The target, small ribosomal subunit protein uS9: MTQQQYYYGTGRRKTAIARVRVYNTPGGSTVNGRPIDEVFTVGAWLRQAISPLQVTDLADKVTVVAKTHGGGTAGQAGAFAHGLARALVVMDENYRKPLRAAGLMTRDPRMKESKKYGLKRARKAPQYTKR

The starting binder, a nanobody: QVQLVESVGGLVQPGDSLRLSCAASGPTSSSYDFAWFRQVPGKEREFVSHITRNGIPFYADSVEGRFTISRDSAKRTVYLQMNTLAPEDTAAYYCAAQKRPFFQYGRESLYDSWGQGTLVTVSS

The site spans helices and loops of the target, mixing acidic D37, E38, D57 and D60 with hydrophobic I36, L46 and I50 and basic R47. Numbering runs sequentially along each chain, without an antibody scheme. Every structure and every verdict on binding here is computed, not measured. Each variant is made from the best design so far, the baseline. The starting binder has no reliably predicted pose.

## Variant 1

The edit is Q to N at position 104, in the binder's CDR3. Does it give the target a stronger partner?

Result: Yes, a stronger one is predicted, and it becomes the baseline. N104 packs against target A59 and hydrogen-bonds to the backbone of target G27 and A59. The shorter amide may fit these loops better.

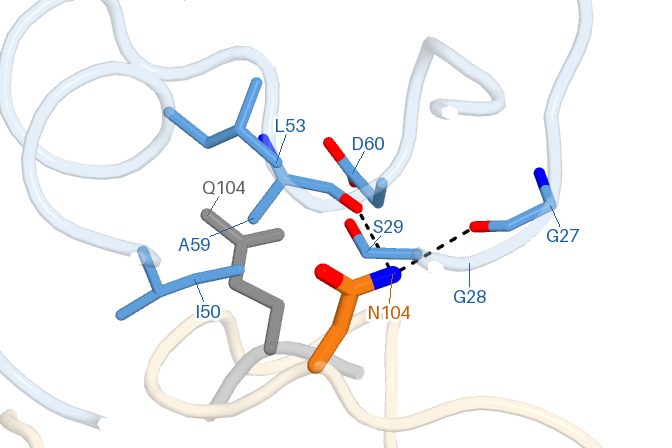
Q (gray) to N (orange) at position 104, with target residues including G27, A59 and D60 in blue. These views use one predicted model apiece and draw its polar contacts as dashes; only those that persist from model to model count as bonds in the text.

## Variant 2

Binder F102 rests against target G28 and T30, while binder G106 has no lasting contact. Would F to G at position 102 with G to A at position 106 raise or lower binding?

Result: Lower it sharply, the prediction says. No dependable pose remains. Relocating a flexible glycine may disturb the shape of CDR3.

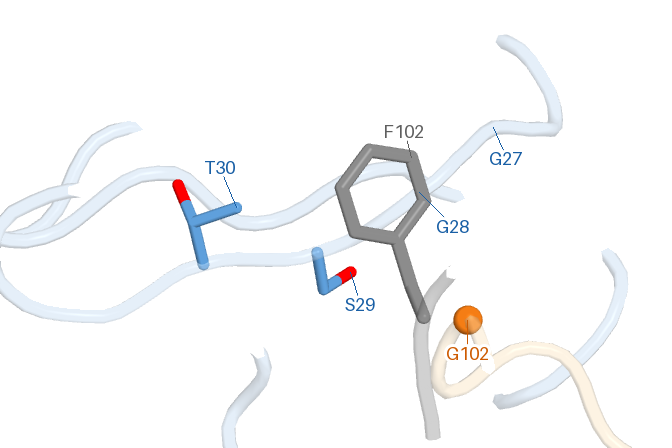
F to G at position 102, with target G27 through T30.

## Variant 3

Binder N54, in CDR2, grazes target D37; binder F103 contacts target I36, D37 and L46. Would N to R at position 54 with F to I at position 103 compromise the binder's hold?

Result: Unlikely; the predicted hold tightens greatly, and both edits stay. In a shifted pose, R54 meets target P35, D37 and E38, forming a salt bridge with D37. Binder I103 touches that aspartate, binder T52 hydrogen-bonds to it, and binder F102 moves onto target A59 and D60. Charge pairing plausibly helps, though neither edit is tested alone.

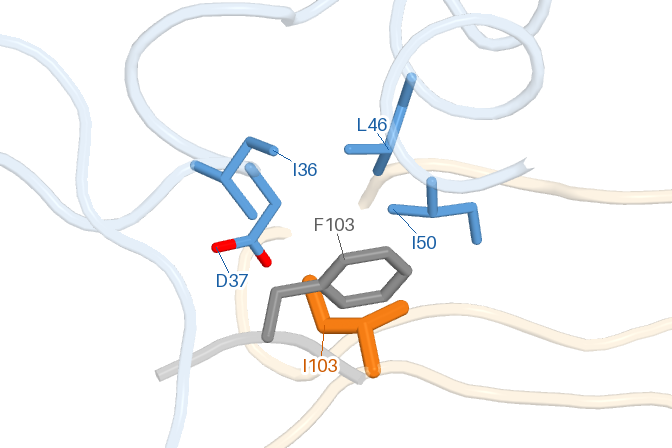
F to I at position 103, with target I36, D37, L46 and I50.

## Variant 4

Take R to F at position 54, I to F at position 103 and N to Q at position 104. R54 and I103 engage target D37; N104 now hydrogen-bonds to target Q54. Is the complex more or less stable?

Result: Much less stable, as modelled. F103 reaches more hydrophobic surface and Q104 still touches target A59, but the salt bridge to target D37 and hydrogen bonds to target D37 and Q54 disappear. Extra packing apparently cannot replace them.

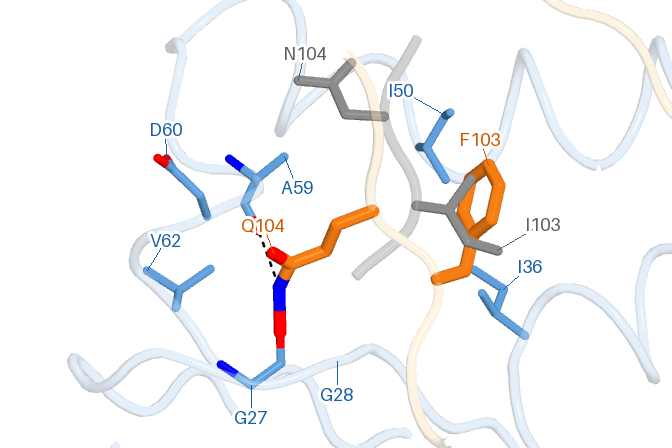
I to F at position 103 and N to Q at position 104, with target I36, I50 and A59.

## Variant 5

Binder P101 contacts target G27 and G28; binder F102 and N104 share target A59. Do P to L at position 101, F to A at position 102 and N to R at position 104 make a stronger partner?

Result: No, a far weaker one is predicted. R104 finds hydrogen bonds to the target backbone, but the pose moves and binder T52 and R54 lose their bonds to target D37, perhaps the greater cost.

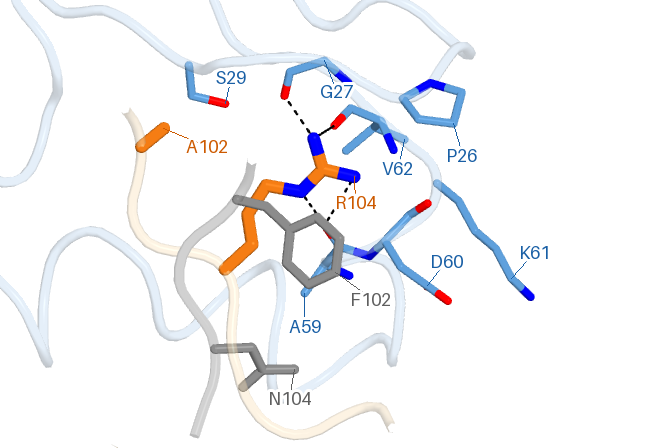
N to R at position 104 and F to A at position 102, with target G27, A59 and V62.

## Variant 6

Binder I56 lies against target D37, T41 and L46, and binder F102 against target A59 and D60. Would I to N at position 56 with F to N at position 102 raise or lower binding?

Result: Expected binding falls steeply, with no trustworthy pose. Polar amides probably substitute poorly for hydrophobic packing at one or both positions.

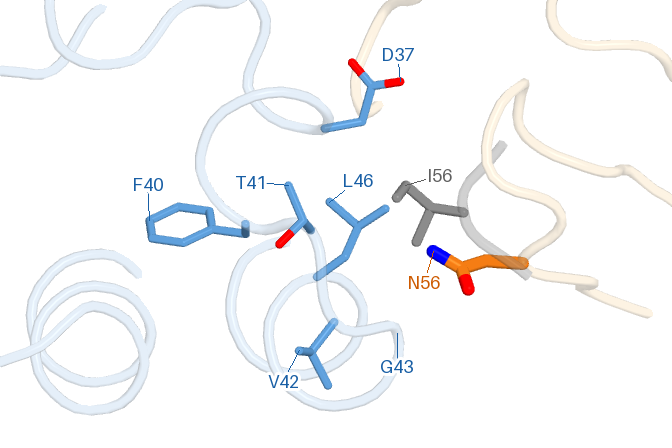
I to N at position 56, with target D37, T41 and L46.

## Variant 7

Would F to Y at position 102, adding a hydroxyl to the ring that touches target A59 and D60, compromise the hold?

Result: Unlikely; the modelled hold tightens, and Y102 joins the baseline. Its contacts are unchanged and do not explain the gain.

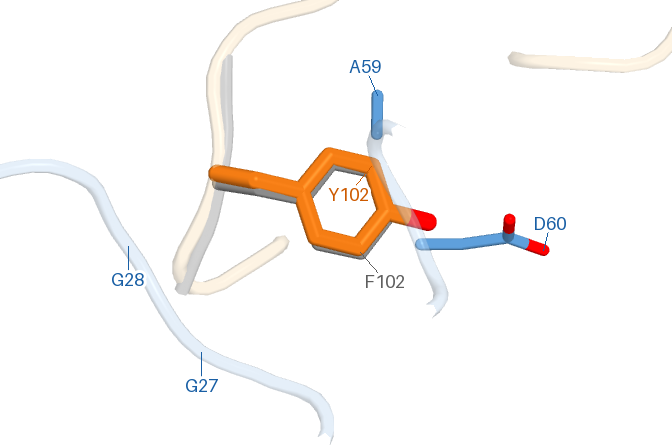
F to Y at position 102, with target G27, G28, A59 and D60.

## Variant 8

Binder T52 hydrogen-bonds to target D37, and binder P57 brushes target G43. With T to S at position 52 and P to Y at position 57, is the complex more or less stable?

Result: Far less stable by prediction, without a settled pose. Threonine's branch or proline's ring may help keep CDR2 in shape.

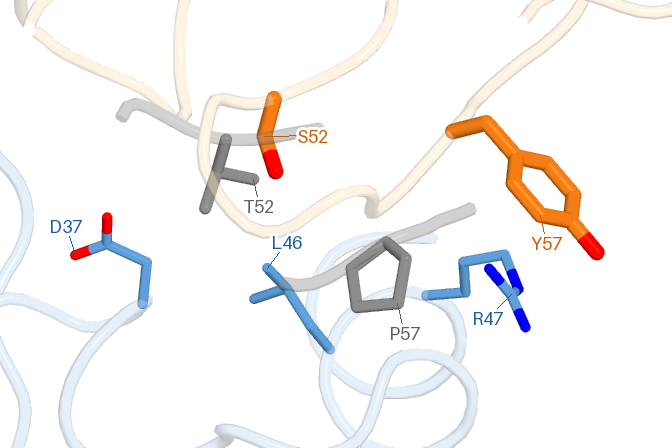
T to S at position 52 and P to Y at position 57, with target D37, L46 and R47.

## Variant 9

Binder R107, in CDR3, forms a salt bridge with target D57. Does R to E at position 107 give the target a stronger partner?

Result: No, the computed partner is much weaker and cannot be placed reliably. Reversing the charge likely turns attraction into repulsion.

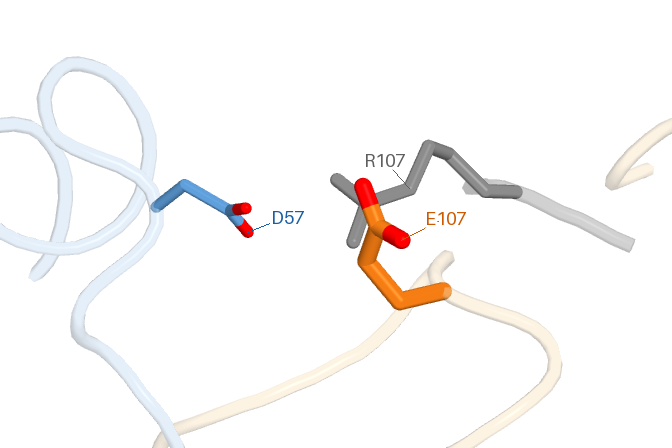
R to E at position 107, with target D57.

## Variant 10

Consider R to M at position 53, Y to T at position 102 and R to I at position 107. R53 skims target D37, Y102 covers target A59 and D60, and R107 pairs with target D57. Would binding rise or fall?

Result: Predicted binding falls heavily, and the pose becomes uncertain. Removing two positive charges beside an acidic surface is a plausible cause.

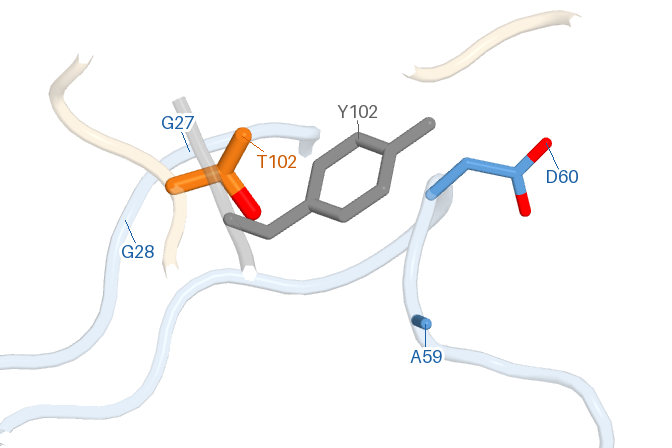
Y to T at position 102, with target G27, G28, A59 and D60.

## Variant 11

Binder Y105 leans on target I50 and Q54. Would Y to L at position 105 compromise the hold?

Result: Yes, severely, according to the prediction. L105 keeps both neighbours and adds a backbone hydrogen bond to target Q54, but contacts elsewhere vanish, including binder T52's bond to target D37. The larger ring may brace the whole interface.

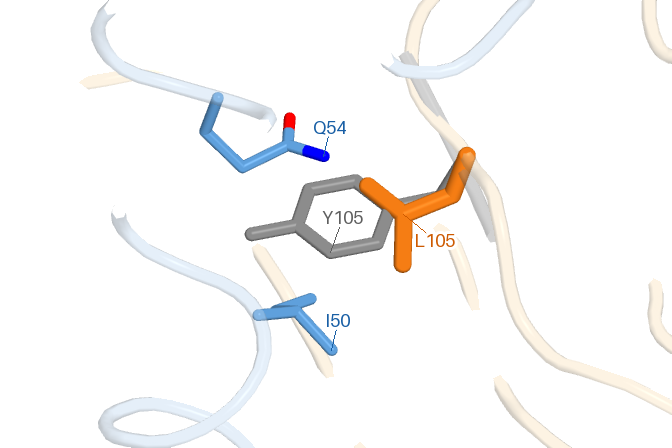
Y to L at position 105, with the old binder laid onto the new pose beside target I50 and Q54.

## Variant 12

Binder F58, in CDR2, sits against target L46 and R47, and binder Y102 against target A59 and D60. Do F to E at position 58 and Y to L at position 102 make the complex more or less stable?

Result: Much less stable, as computed, and no clear pose emerges. A charge beside hydrophobic target L46 may be costly, though the two effects cannot be separated.

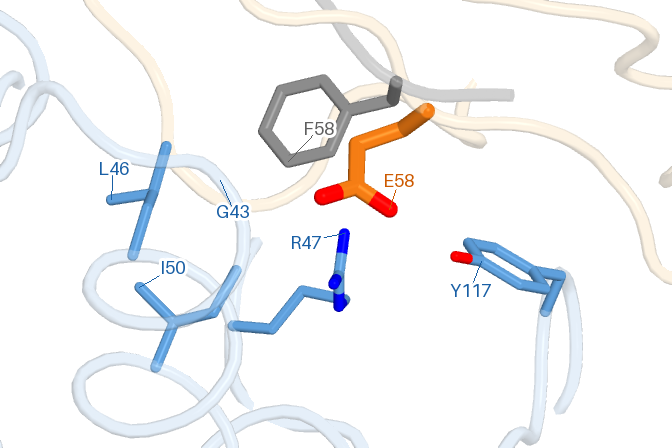
F to E at position 58, with target G43, L46, R47 and I50.

## Variant 13

Does F to I at position 58, replacing the ring on target L46 and R47, make a stronger partner?

Result: Yes, a stronger one is expected, and the edit is kept. I58 retains target L46, while target R47 gains a hydrogen bond with the backbone of binder Y59 and a salt bridge with binder D61. A smaller hydrophobic side chain may let these neighbours approach.

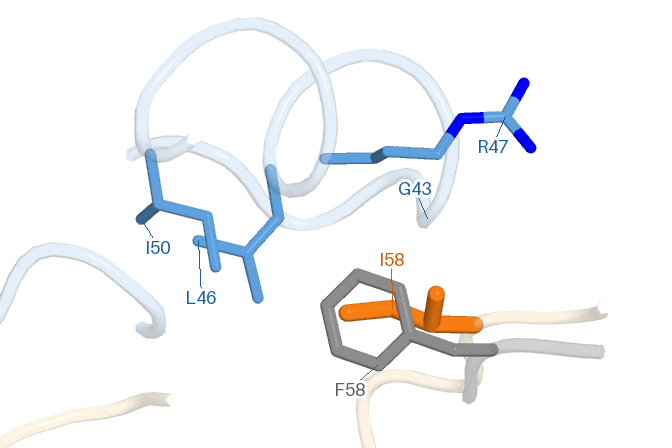
F to I at position 58, with target G43, L46, R47 and I50.

## Variant 14

Take I to L at position 58, P to T at position 101 and Y to A at position 102. I58 contacts target L46, P101 now only grazes target G27 and G28, and Y102 covers target A59 and D60. Would binding rise or fall?

Result: Predicted binding rises, and all three carry forward. L58 meets target L46 and R47, T101 meets target G27, and A102 makes only faint contact. Binder R100 gains a salt bridge and binder N104 a hydrogen bond to target D60, perhaps using space the ring vacates.

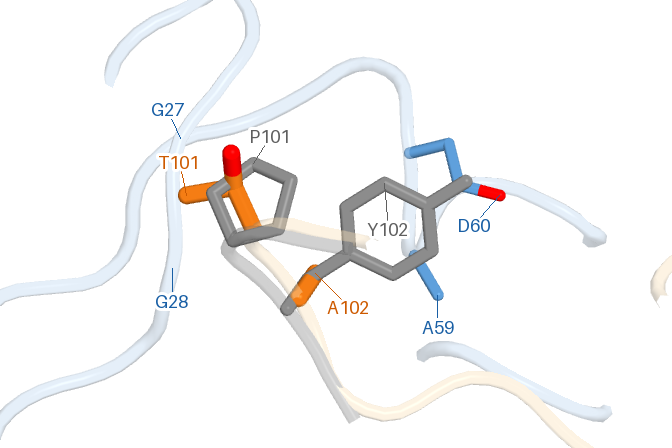
Y to A at position 102 and P to T at position 101, with target G27, G28, A59 and D60.

## Variant 15

Binder I103 now nestles against target D37 and L46. Would I to T at position 103 compromise the hold?

Result: Yes, the modelled hold loosens greatly. T103 touches target I36 and D37 but leaves L46, and binder R100 loses its salt bridge. Threonine is probably too small and polar here.

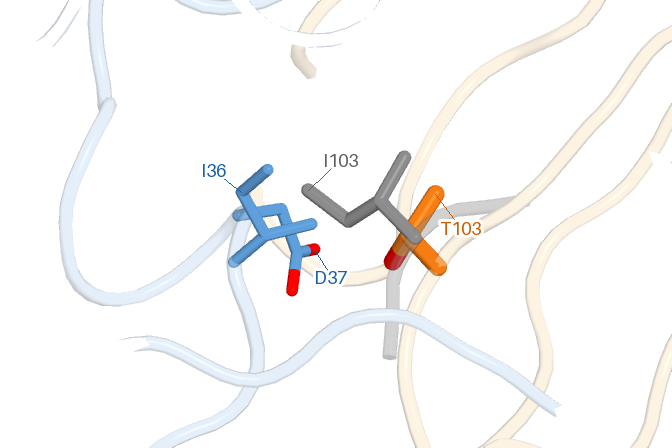
I to T at position 103, with the old binder laid onto the new pose beside target I36 and D37.

## Variant 16

Consider Y to A at position 59, T to I at position 101 and I to L at position 103. Y59 brushes target R47, T101 touches target G27, and I103 contacts target D37 and L46. Is the complex more or less stable?

Result: Less stable, by prediction. Binder A59's backbone hydrogen-bonds to target R47, I101 keeps target G27, and L103 trades target D37 for I50. These contacts offer no clear explanation.

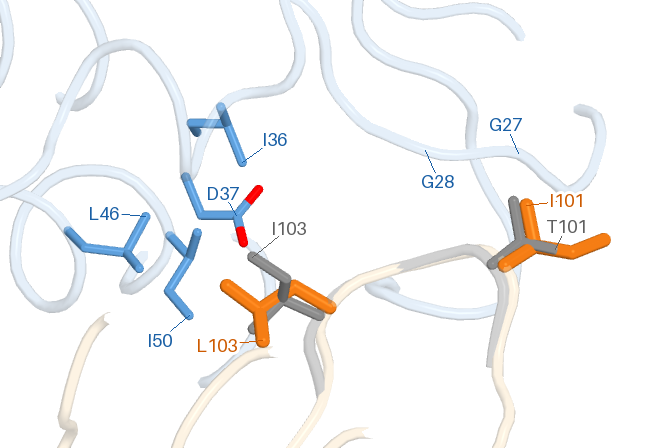
I to L at position 103 and T to I at position 101, with target G27, D37, L46 and I50.

## What this target wants

The best design overall is variant 14: QVQLVESVGGLVQPGDSLRLSCAASGPTSSSYDFAWFRQVPGKEREFVSHITRRGIPLYADSVEGRFTISRDSAKRTVYLQMNTLAPEDTAAYYCAAQKRTAINYGRESLYDSWGQGTLVTVSS

It differs from the start at R54, L58, T101, A102, I103 and N104, and is predicted to bind far better, with a confidently modelled interface.

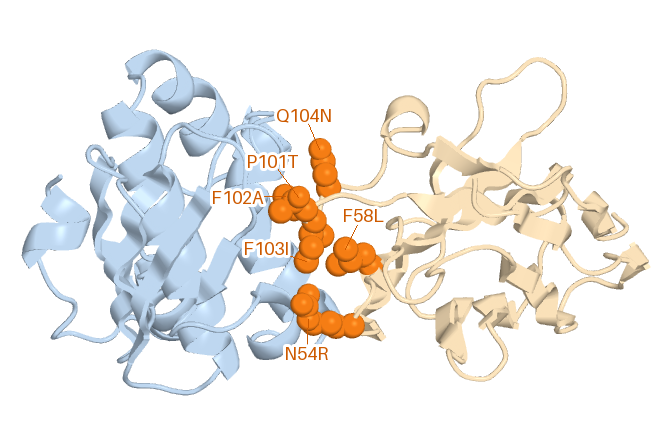
The final complex, with the target pale blue, the binder pale orange and side chains that differ from the start as orange spheres.

The predictions favor complementary charges: binder R54 at target D37 and E38, binder R100 at target D60, binder R107 at target D57, and the binder's framework D61 and E64 at target R47. They favor aliphatic side chains at binder positions 56, 58 and 103 around target L46, and tyrosine at 105 against target I50 and Q54. Compact polar side chains at binder positions 52 and 104 supply hydrogen bonds to target D37 and D60, while position 102 accepts tyrosine or alanine, depending on context.

They disfavor an acid at binder position 107, a small polar residue at 103 and leucine at 105, along with combinations that gain new contacts at the expense of the bonds to target D37.